The starting design is a 75-residue minibinder of three helices, set against a DUF192 domain-containing protein from Flavobacteriaceae.

Target: MKTQHLIKFSLIGLLGILIISCKEEAKQQRIETPEVSFTKEGELHFTKATGDTIATIEIEFAKTDYEQQTGLMYRKSMKANRGMLFVYTNEQPRPYFYMKDTYINLDLIYINAKGELVDFNENAQAFDETTLSSNKPAQYVLEVNAGMVKKWGLNLGDKASFTEL

Starting design: SEDEAIELLMLETLEELVDILEEQQENGASADAFKATYDLYRALKKALEARVKKNGSKYAEDVEAAKLRIRKIMR

Predicted complex (target, then binder):
């Protein structure tokens, strides 16, 4: 009897049915945690390709595995001209972002090794665990408050440069 | 039990999806390929979590271990 094979085939095909049948989702719950404060670790400058300054912001860095896995999780607020810059060792597509445990809505700004803004994910919603991604190779990803890409008037092809304190 | 057999099969499938996601991250898979696998993982995880909670399943710790593996890949 091929019951084990039928169960596995049935489960794979059943995955779609289980998604539909499991509509009783628990309400997304926010975890009450101590507020993590911002610590300025650098500055980031947005400029137009022509060289004109657009904005200057204060940043924290996410460089270690732990910092990148955590990001801005648990932060209850962030001032408008602040952000977190994820720094990678290589330039590649970055499909690995989500808003798990993240209380504030964010804009994601994808930056290549030359400092060009190559993609945006605007208005990422708090606690949304769907993946946020870009097929544009990026060496940096910058997280800022949702709406700031529009407020600063950032466009693809604008530049970002940063300094560490 | 029948519930435990279903939950085990769902868990084994979930762990296979996590294996695939880890390989995709290591090998630099396209964003579209990663998203496709990740969406399946999310759907299966949600369904399995609901069953594990409802039934008081012995697989609860295994589901949490799979989620921890994913947290290490994700931001």
């Amino acid at each position: 009897m091929k019951t084990q094979h039928l169960i596995k085939f049935s489960l794979i095909g059943l995955l779609g049915i289980l998604i539909i049948s499991c509509k009783e989702e628990a309400k997304q719950q926010r975890i009450e945690t101590p507020e993590v404060s911002f610590t300025k670790e650098g500055e980031l400058h947005f400029t137009k390709a022509t060289g004109d300054t657009i904005a200057t912001i204060e940043i924290e860095f996410a460089k270690t595995d732990y910092e990148q896995q955590t990001g801005l999780m648990y932060r209850k607020s962030m001032k408008a001209n602040r952000g977190m810059l994820f720094v990678y060792t290589n330039e590649q597509p970055r499909p690995y972002f989500y808003m798990k445990d993240t209380y504030i809505n964010l804009d994601l700004i994808y930056i290549n090794a030359k400092g060009e803004l190559v993609d945006f994910n605007e208005n990422a919603q708090a606690f949304d665990e769907t993946t946020l991604s870009s097929n544009k190779p990026a060496q940096y990803v910058l997280e800022v408050n949702a709406g700031m890409v529009k407020k600063w008037g950032l466009n693809l092809g604008d530049k970002a440069s940063f300094t560490e304190l | 039990s029948e519930d435990e057999a279903i939950e085990l099969l769902m868990l084994e499938t979930l762990e296979e999806l996590v294996d695939i996601l880890e390989e995709q991250q290591e090998n630099g898979a396209s964003a579209d390929a990663f998203k496709a696998t990740y969406d399946l993982y999310r759907a299966l995880k949600k369904a399995l979590e609901a069953r594990v909670k409802k039934n008081g399943s012995k697989y609860a710790e295994d589901v949490e271990a799979a989620k921890l593996r994913i947290r290490k890949i994700m931001r």

The binder's second helix lies along target loops: F34 rests against target P95 and Y96, Y38 hydrogen-bonds to the backbone of target E129, and K45 forms a salt bridge with that glutamate. At the binder's tail, M74 meets target Y96 and Y98, while R75 reaches target F86 and F97. All structures here, and the direction of every change in binding, come from computation and have not been checked by experiment. Each round mutates the incumbent, the best design so far.

Problem: What does R42L do in the second helix?

Solution: Predicted binding is greatly improved, and this variant becomes the incumbent. Leucine lies against target E129 and T130, as arginine did. The arginine had no salt bridge there, so a compact nonpolar side chain may cover the carbon atoms of this patch more economically. The binder also shifts, bringing R71 against target M73 and letting R75 hydrogen-bond to target Q68, so the benefit need not be purely local.

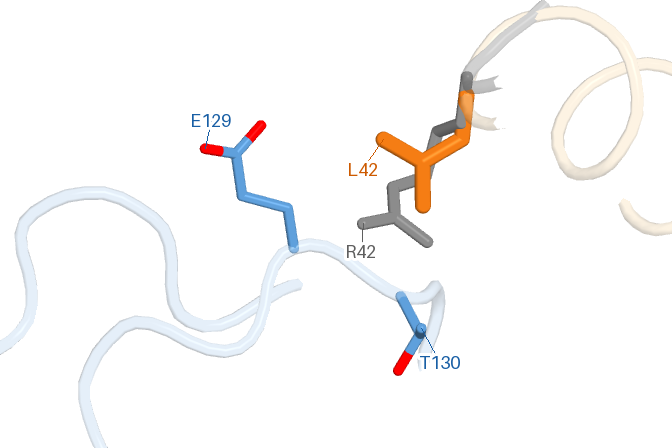
R42L beside target E129 and T130, with the old side chain gray, the new one orange and target residues blue. Each close-up shows one of several predicted models, with close polar atoms joined by dashes; the text counts only contacts that most of the models share.

Problem: How does Q25K, adding a charge to the first helix, fare?

Solution: Predicted binding is essentially unchanged, and the incumbent stays. Either side chain leans on target Y96, probably through its methylene groups. The pose moves, placing binder K67 near the like charge of target K100 and parting binder I73 from target Y96, with little net effect.

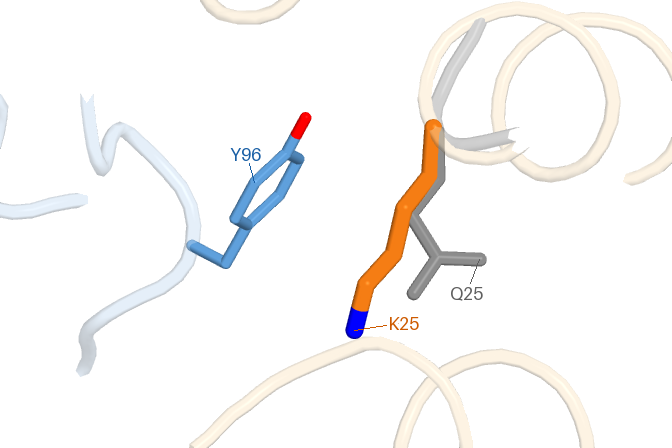
Q25K beside target Y96, with the old binder overlaid on the new pose.

Problem: What follows from E61G in the third helix with R75I at the tail?

Solution: The pair ranks worse and is dropped. Position 61 has no lasting target contact in either form. Isoleucine 75 keeps the backbone hydrogen bonds to target Y96 and Y98 and nestles among target F86, Y88 and F97, but loses arginine's hydrogen bond to target Q68. That loss could be responsible, as could glycine loosening the helix.

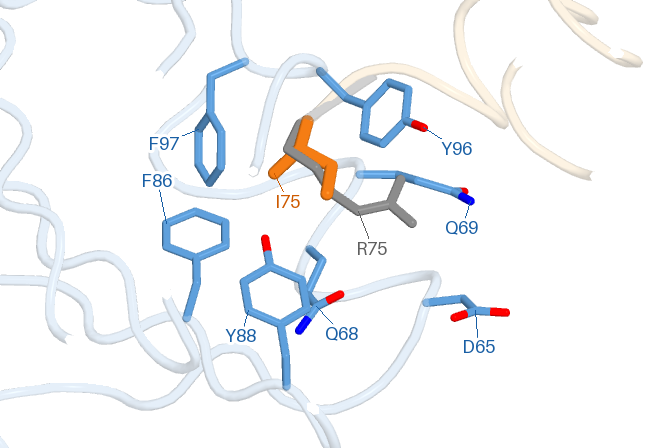
R75I among target D65, Q68, Q69, F86, Y88, Y96 and F97.

Problem: And F34M in the second helix with K72I in the third?

Solution: This variant ranks far worse and is discarded. In the incumbent, F34 sits on target P95 and Y96, while K72 touches target Q69 and bonds to it through the backbone. The variant cannot be placed reliably, so its contacts are unknown. An aromatic ring plausibly suits proline and tyrosine better than flexible methionine does, but either mutation could be at fault.

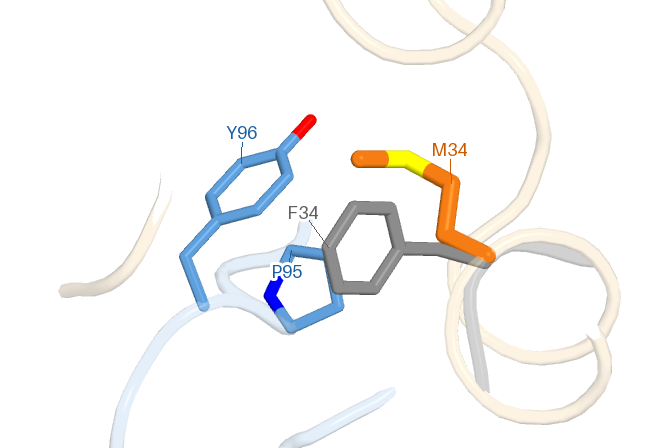
F34M beside target P95 and Y96, with the variant overlaid on the earlier pose.

Problem: What if Q25K comes with R71S in the third helix?

Solution: Predicted affinity is higher, and both mutations enter the incumbent. Position 25 stays on target Y96. Arginine 71 had touched target M73, hydrogen-bonded to target Y74 and paired with target D101, whereas serine only grazes target Q69, Y98 and K100. The binder resettles, and R75 trades its hydrogen bond to target Q68 for bonds to target T102 and the Y98 backbone. Since Q25K alone was neutral, R71S appears to make the difference here, perhaps by letting the tail reseat.

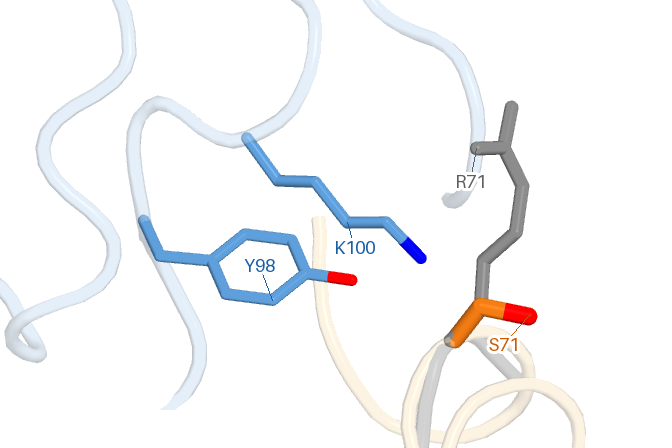
R71S near target Y98 and K100, with the old binder overlaid on the new pose.

Problem: Where does M10H in the first helix leave the design?

Solution: It ranks about the same and is not kept. Neither methionine nor histidine holds a steady contact with the target, which probably explains the indifference.

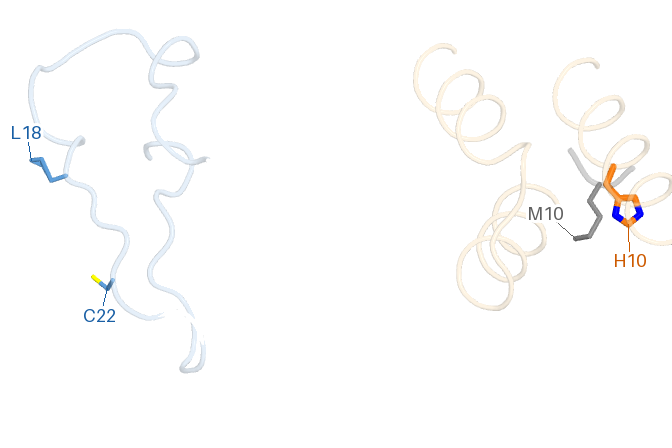
M10H shown with target L18 and C22.

Problem: What comes of A47L and I70L, in the second and third helices?

Solution: Predicted binding is sharply reduced, so the incumbent stands. Position 47 never settles against the target, and position 70 gives up only a faint touch on target Y98. Yet the binder moves, and its A31 and D32 lose hold of target N135. Local contacts do not explain so large a drop; altered packing between the helices might.

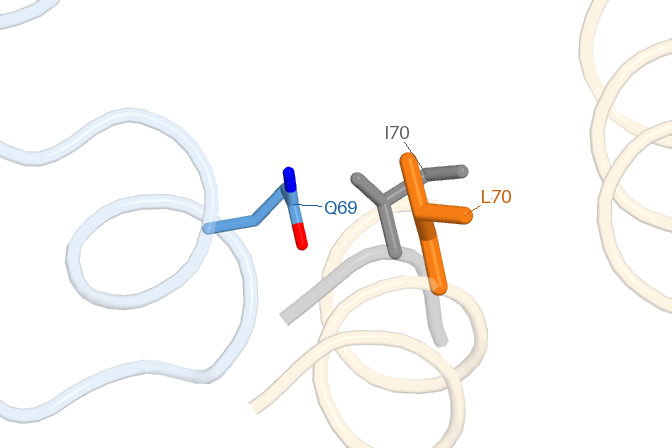
I70L shown with target Q69, the old binder overlaid on the new pose.

Problem: How does the design respond to K25V with L42F?

Solution: Predicted affinity is lower, and neither mutation is kept. Valine still meets target Y96, and phenylalanine still meets target E129 and T130. In the shifted pose, R75 gains a salt bridge to target D65 but loses a bond to the target Y98 backbone, and binder A31 leaves target P95. The ring may be too bulky, or the branched valine may suit the helix poorly.

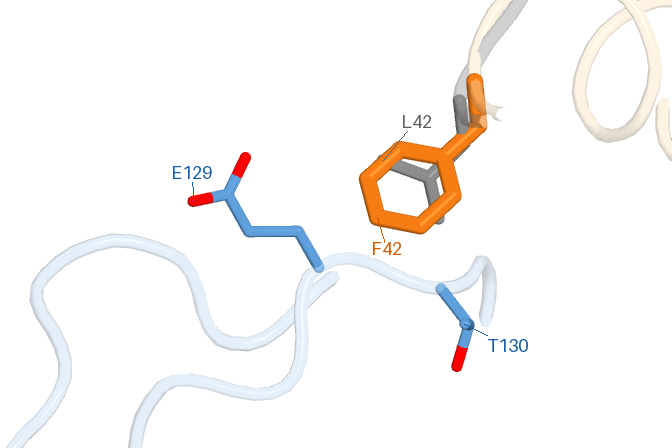
L42F beside target E129 and T130.

Problem: What is the effect of K45R together with K72G?

Solution: The ranking hardly moves, and the incumbent remains. Arginine 45 preserves the salt bridge to target E129. Glycine 72 preserves the hydrogen bond to target Q69, which uses the binder's backbone and so needs no side chain.

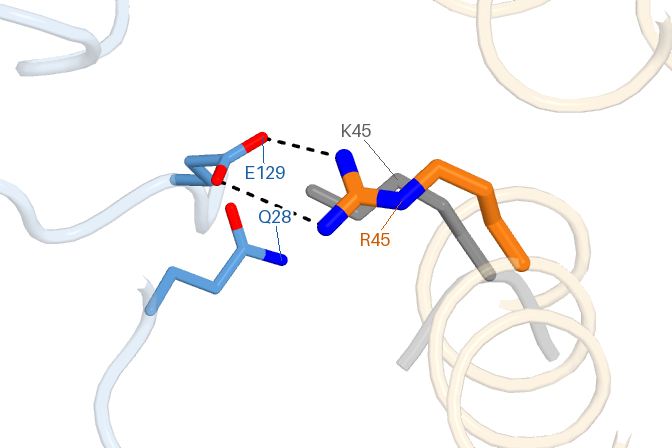
K45R shown with target Q28 and E129.

Problem: What happens when K25E reverses a charge?

Solution: Predicted binding is about unchanged, so lysine stays. Glutamate also rests on target Y96. Elsewhere, contacts with target N135 lapse while binder I73 returns to target Y96. With glutamine, lysine and glutamate all comparable, position 25 seems to depend little on charge.

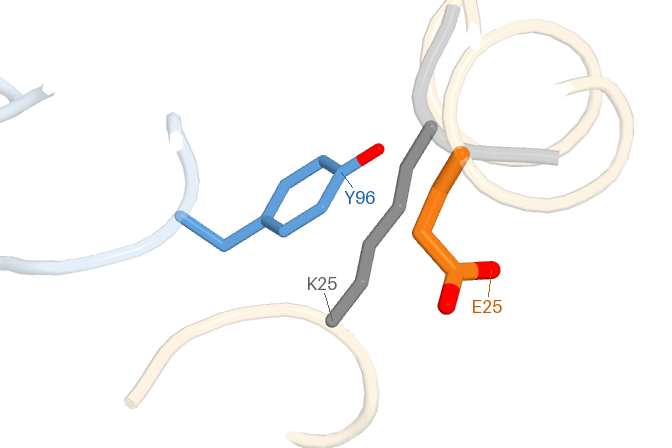
K25E beside target Y96.

Problem: How about K25D, paired with A43I in the second helix?

Solution: This pair ranks worse and is set aside. Aspartate touches target Y96 and adds a hydrogen bond to it, while position 43 remains without a steady partner. The binder shifts, separating D32 from target N135 and R75 from target F86. Aspartate's weak helix preference or isoleucine's bulk could be the cause; an added hydrogen bond does not guarantee a gain.

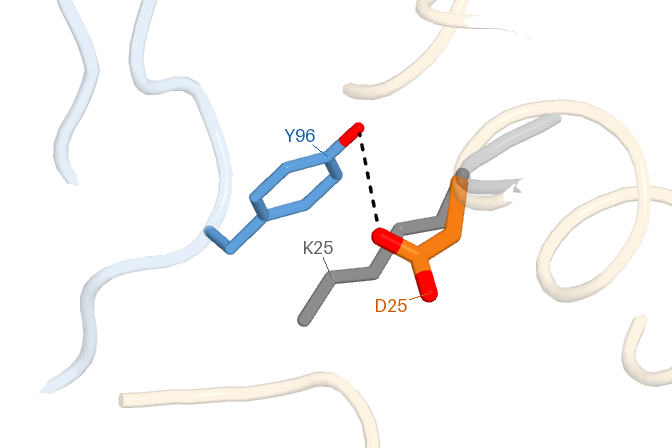
K25D beside target Y96.

Problem: What does K45R do alongside L68E in the third helix?

Solution: Predicted binding is improved, and the incumbent takes both. Arginine maintains the salt bridge to target E129, and binder position 68 has no stable contact before or after. R75 rearranges, gaining hydrogen bonds with target Q69 and Y88 while losing its backbone pairing with target Y98. The earlier neutral result with K45R hints at an indirect role for L68E, but K72G was present then, so neither mutation is isolated.

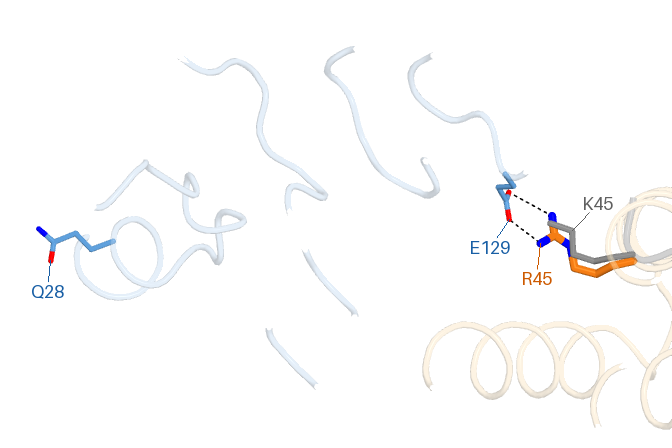
K45R shown with target Q28 and E129.

Problem: What does D32T change, early in the second helix?

Solution: Predicted affinity holds roughly level, and aspartate is retained. Both residues merely brush target N135 in this pose, so little seems to be at stake.

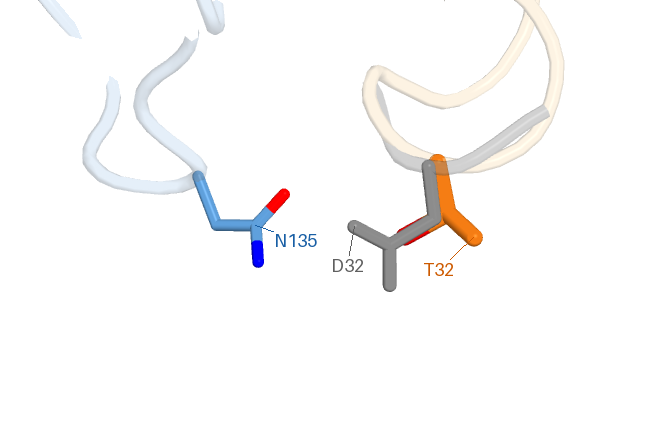
D32T beside target N135.

Problem: What if S71R restores the original arginine?

Solution: The variant ranks about level with the incumbent, which keeps serine. Arginine replaces serine's glancing contacts with a hydrogen bond to target T70 as the pose shifts, without recovering its former partners. Serine's earlier advantage therefore seems to depend on the surrounding sequence and pose.

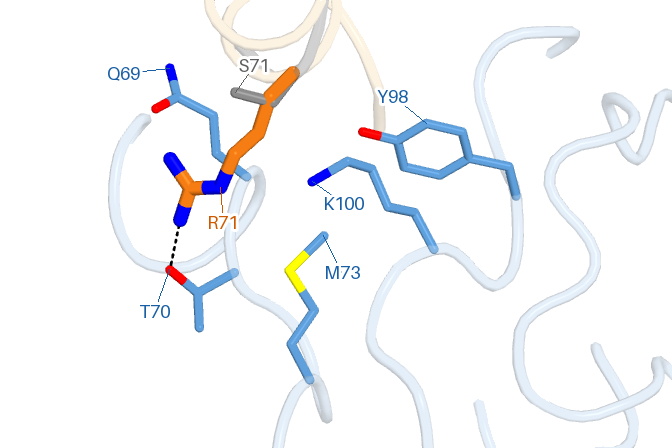
S71R among target Q69, T70, M73, Y98 and K100, with the old binder overlaid on the new pose.

Problem: How does R75I fare with A65G in the third helix?

Solution: Predicted binding is reduced, and both are rejected. Binder position 65 has no regular contact either way. Isoleucine still lies against target Q68, F86 and F97 and pairs backbones with target Y96 and Y98, but cannot supply arginine's side-chain hydrogen bonds to target Q69, Y98 and T102. Those bonds probably matter, although a helix glycine again clouds the comparison.

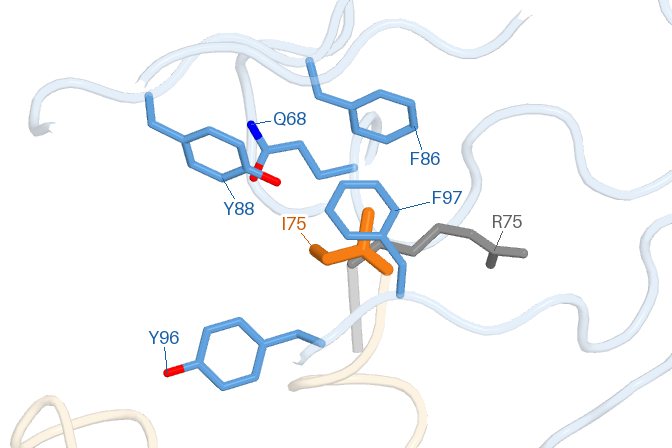
R75I among target Q68, F86, Y88, Y96 and F97, with the old binder overlaid on the new pose.

Problem: What results from A31G and K35E, a turn apart in the second helix?

Solution: Predicted affinity is much lower, and the incumbent holds. Alanine sat against target P95 and N135, whereas glycine only skims target P93 and P95. Glutamate keeps lysine's contact with target T131 and adds a hydrogen bond to target S133. Losing the methyl group may weaken both packing and helix, and negative charge may be unwelcome along the loop bearing target E129; the effects cannot be separated.

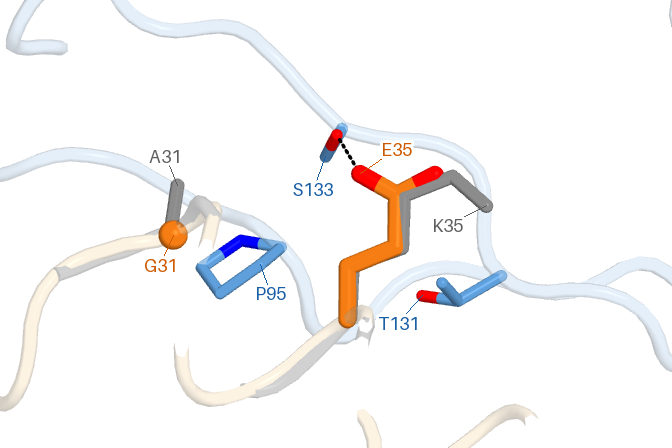
A31G and K35E near target P95, T131 and S133, with the old binder overlaid on the new pose.

The best design overall carries Q25K, R42L, K45R, L68E and R71S. It ranks far better than the start, and its interface is predicted with confidence.

Final design: SEDEAIELLMLETLEELVDILEEQKENGASADAFKATYDLYLALRKALEARVKKNGSKYAEDVEAAKERISKIMR

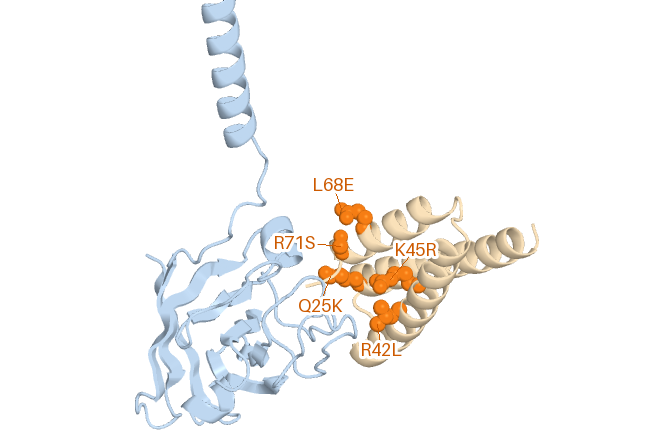
The final complex, with the target pale blue, the binder pale orange and side chains that differ from the start as orange spheres.

What, then, does this target want? Along the binder's second helix, the predictions favor small, nonpolar A31 and aromatic F34 against target P95, with K35 and Y38 on target T131. Leucine at 42, the clearest single gain, covers target E129 and T130, and a positive residue at 45 pairs with that glutamate. Position 25 accepts a long side chain of either charge, or none, against target Y96.

At the tail, the predictions favor a backbone hydrogen bond from position 72, nonpolar M74 on the target's tyrosines, and R75, which combines packing against aromatic rings with hydrogen bonding. The cautions all come from paired mutations and are therefore tentative: avoid replacing F34 or R75, reversing the charge at 35, putting a short side chain at 25 or a ring at 42, introducing glycine at 31, 61 or 65, and enlarging the alanines at 43 and 47.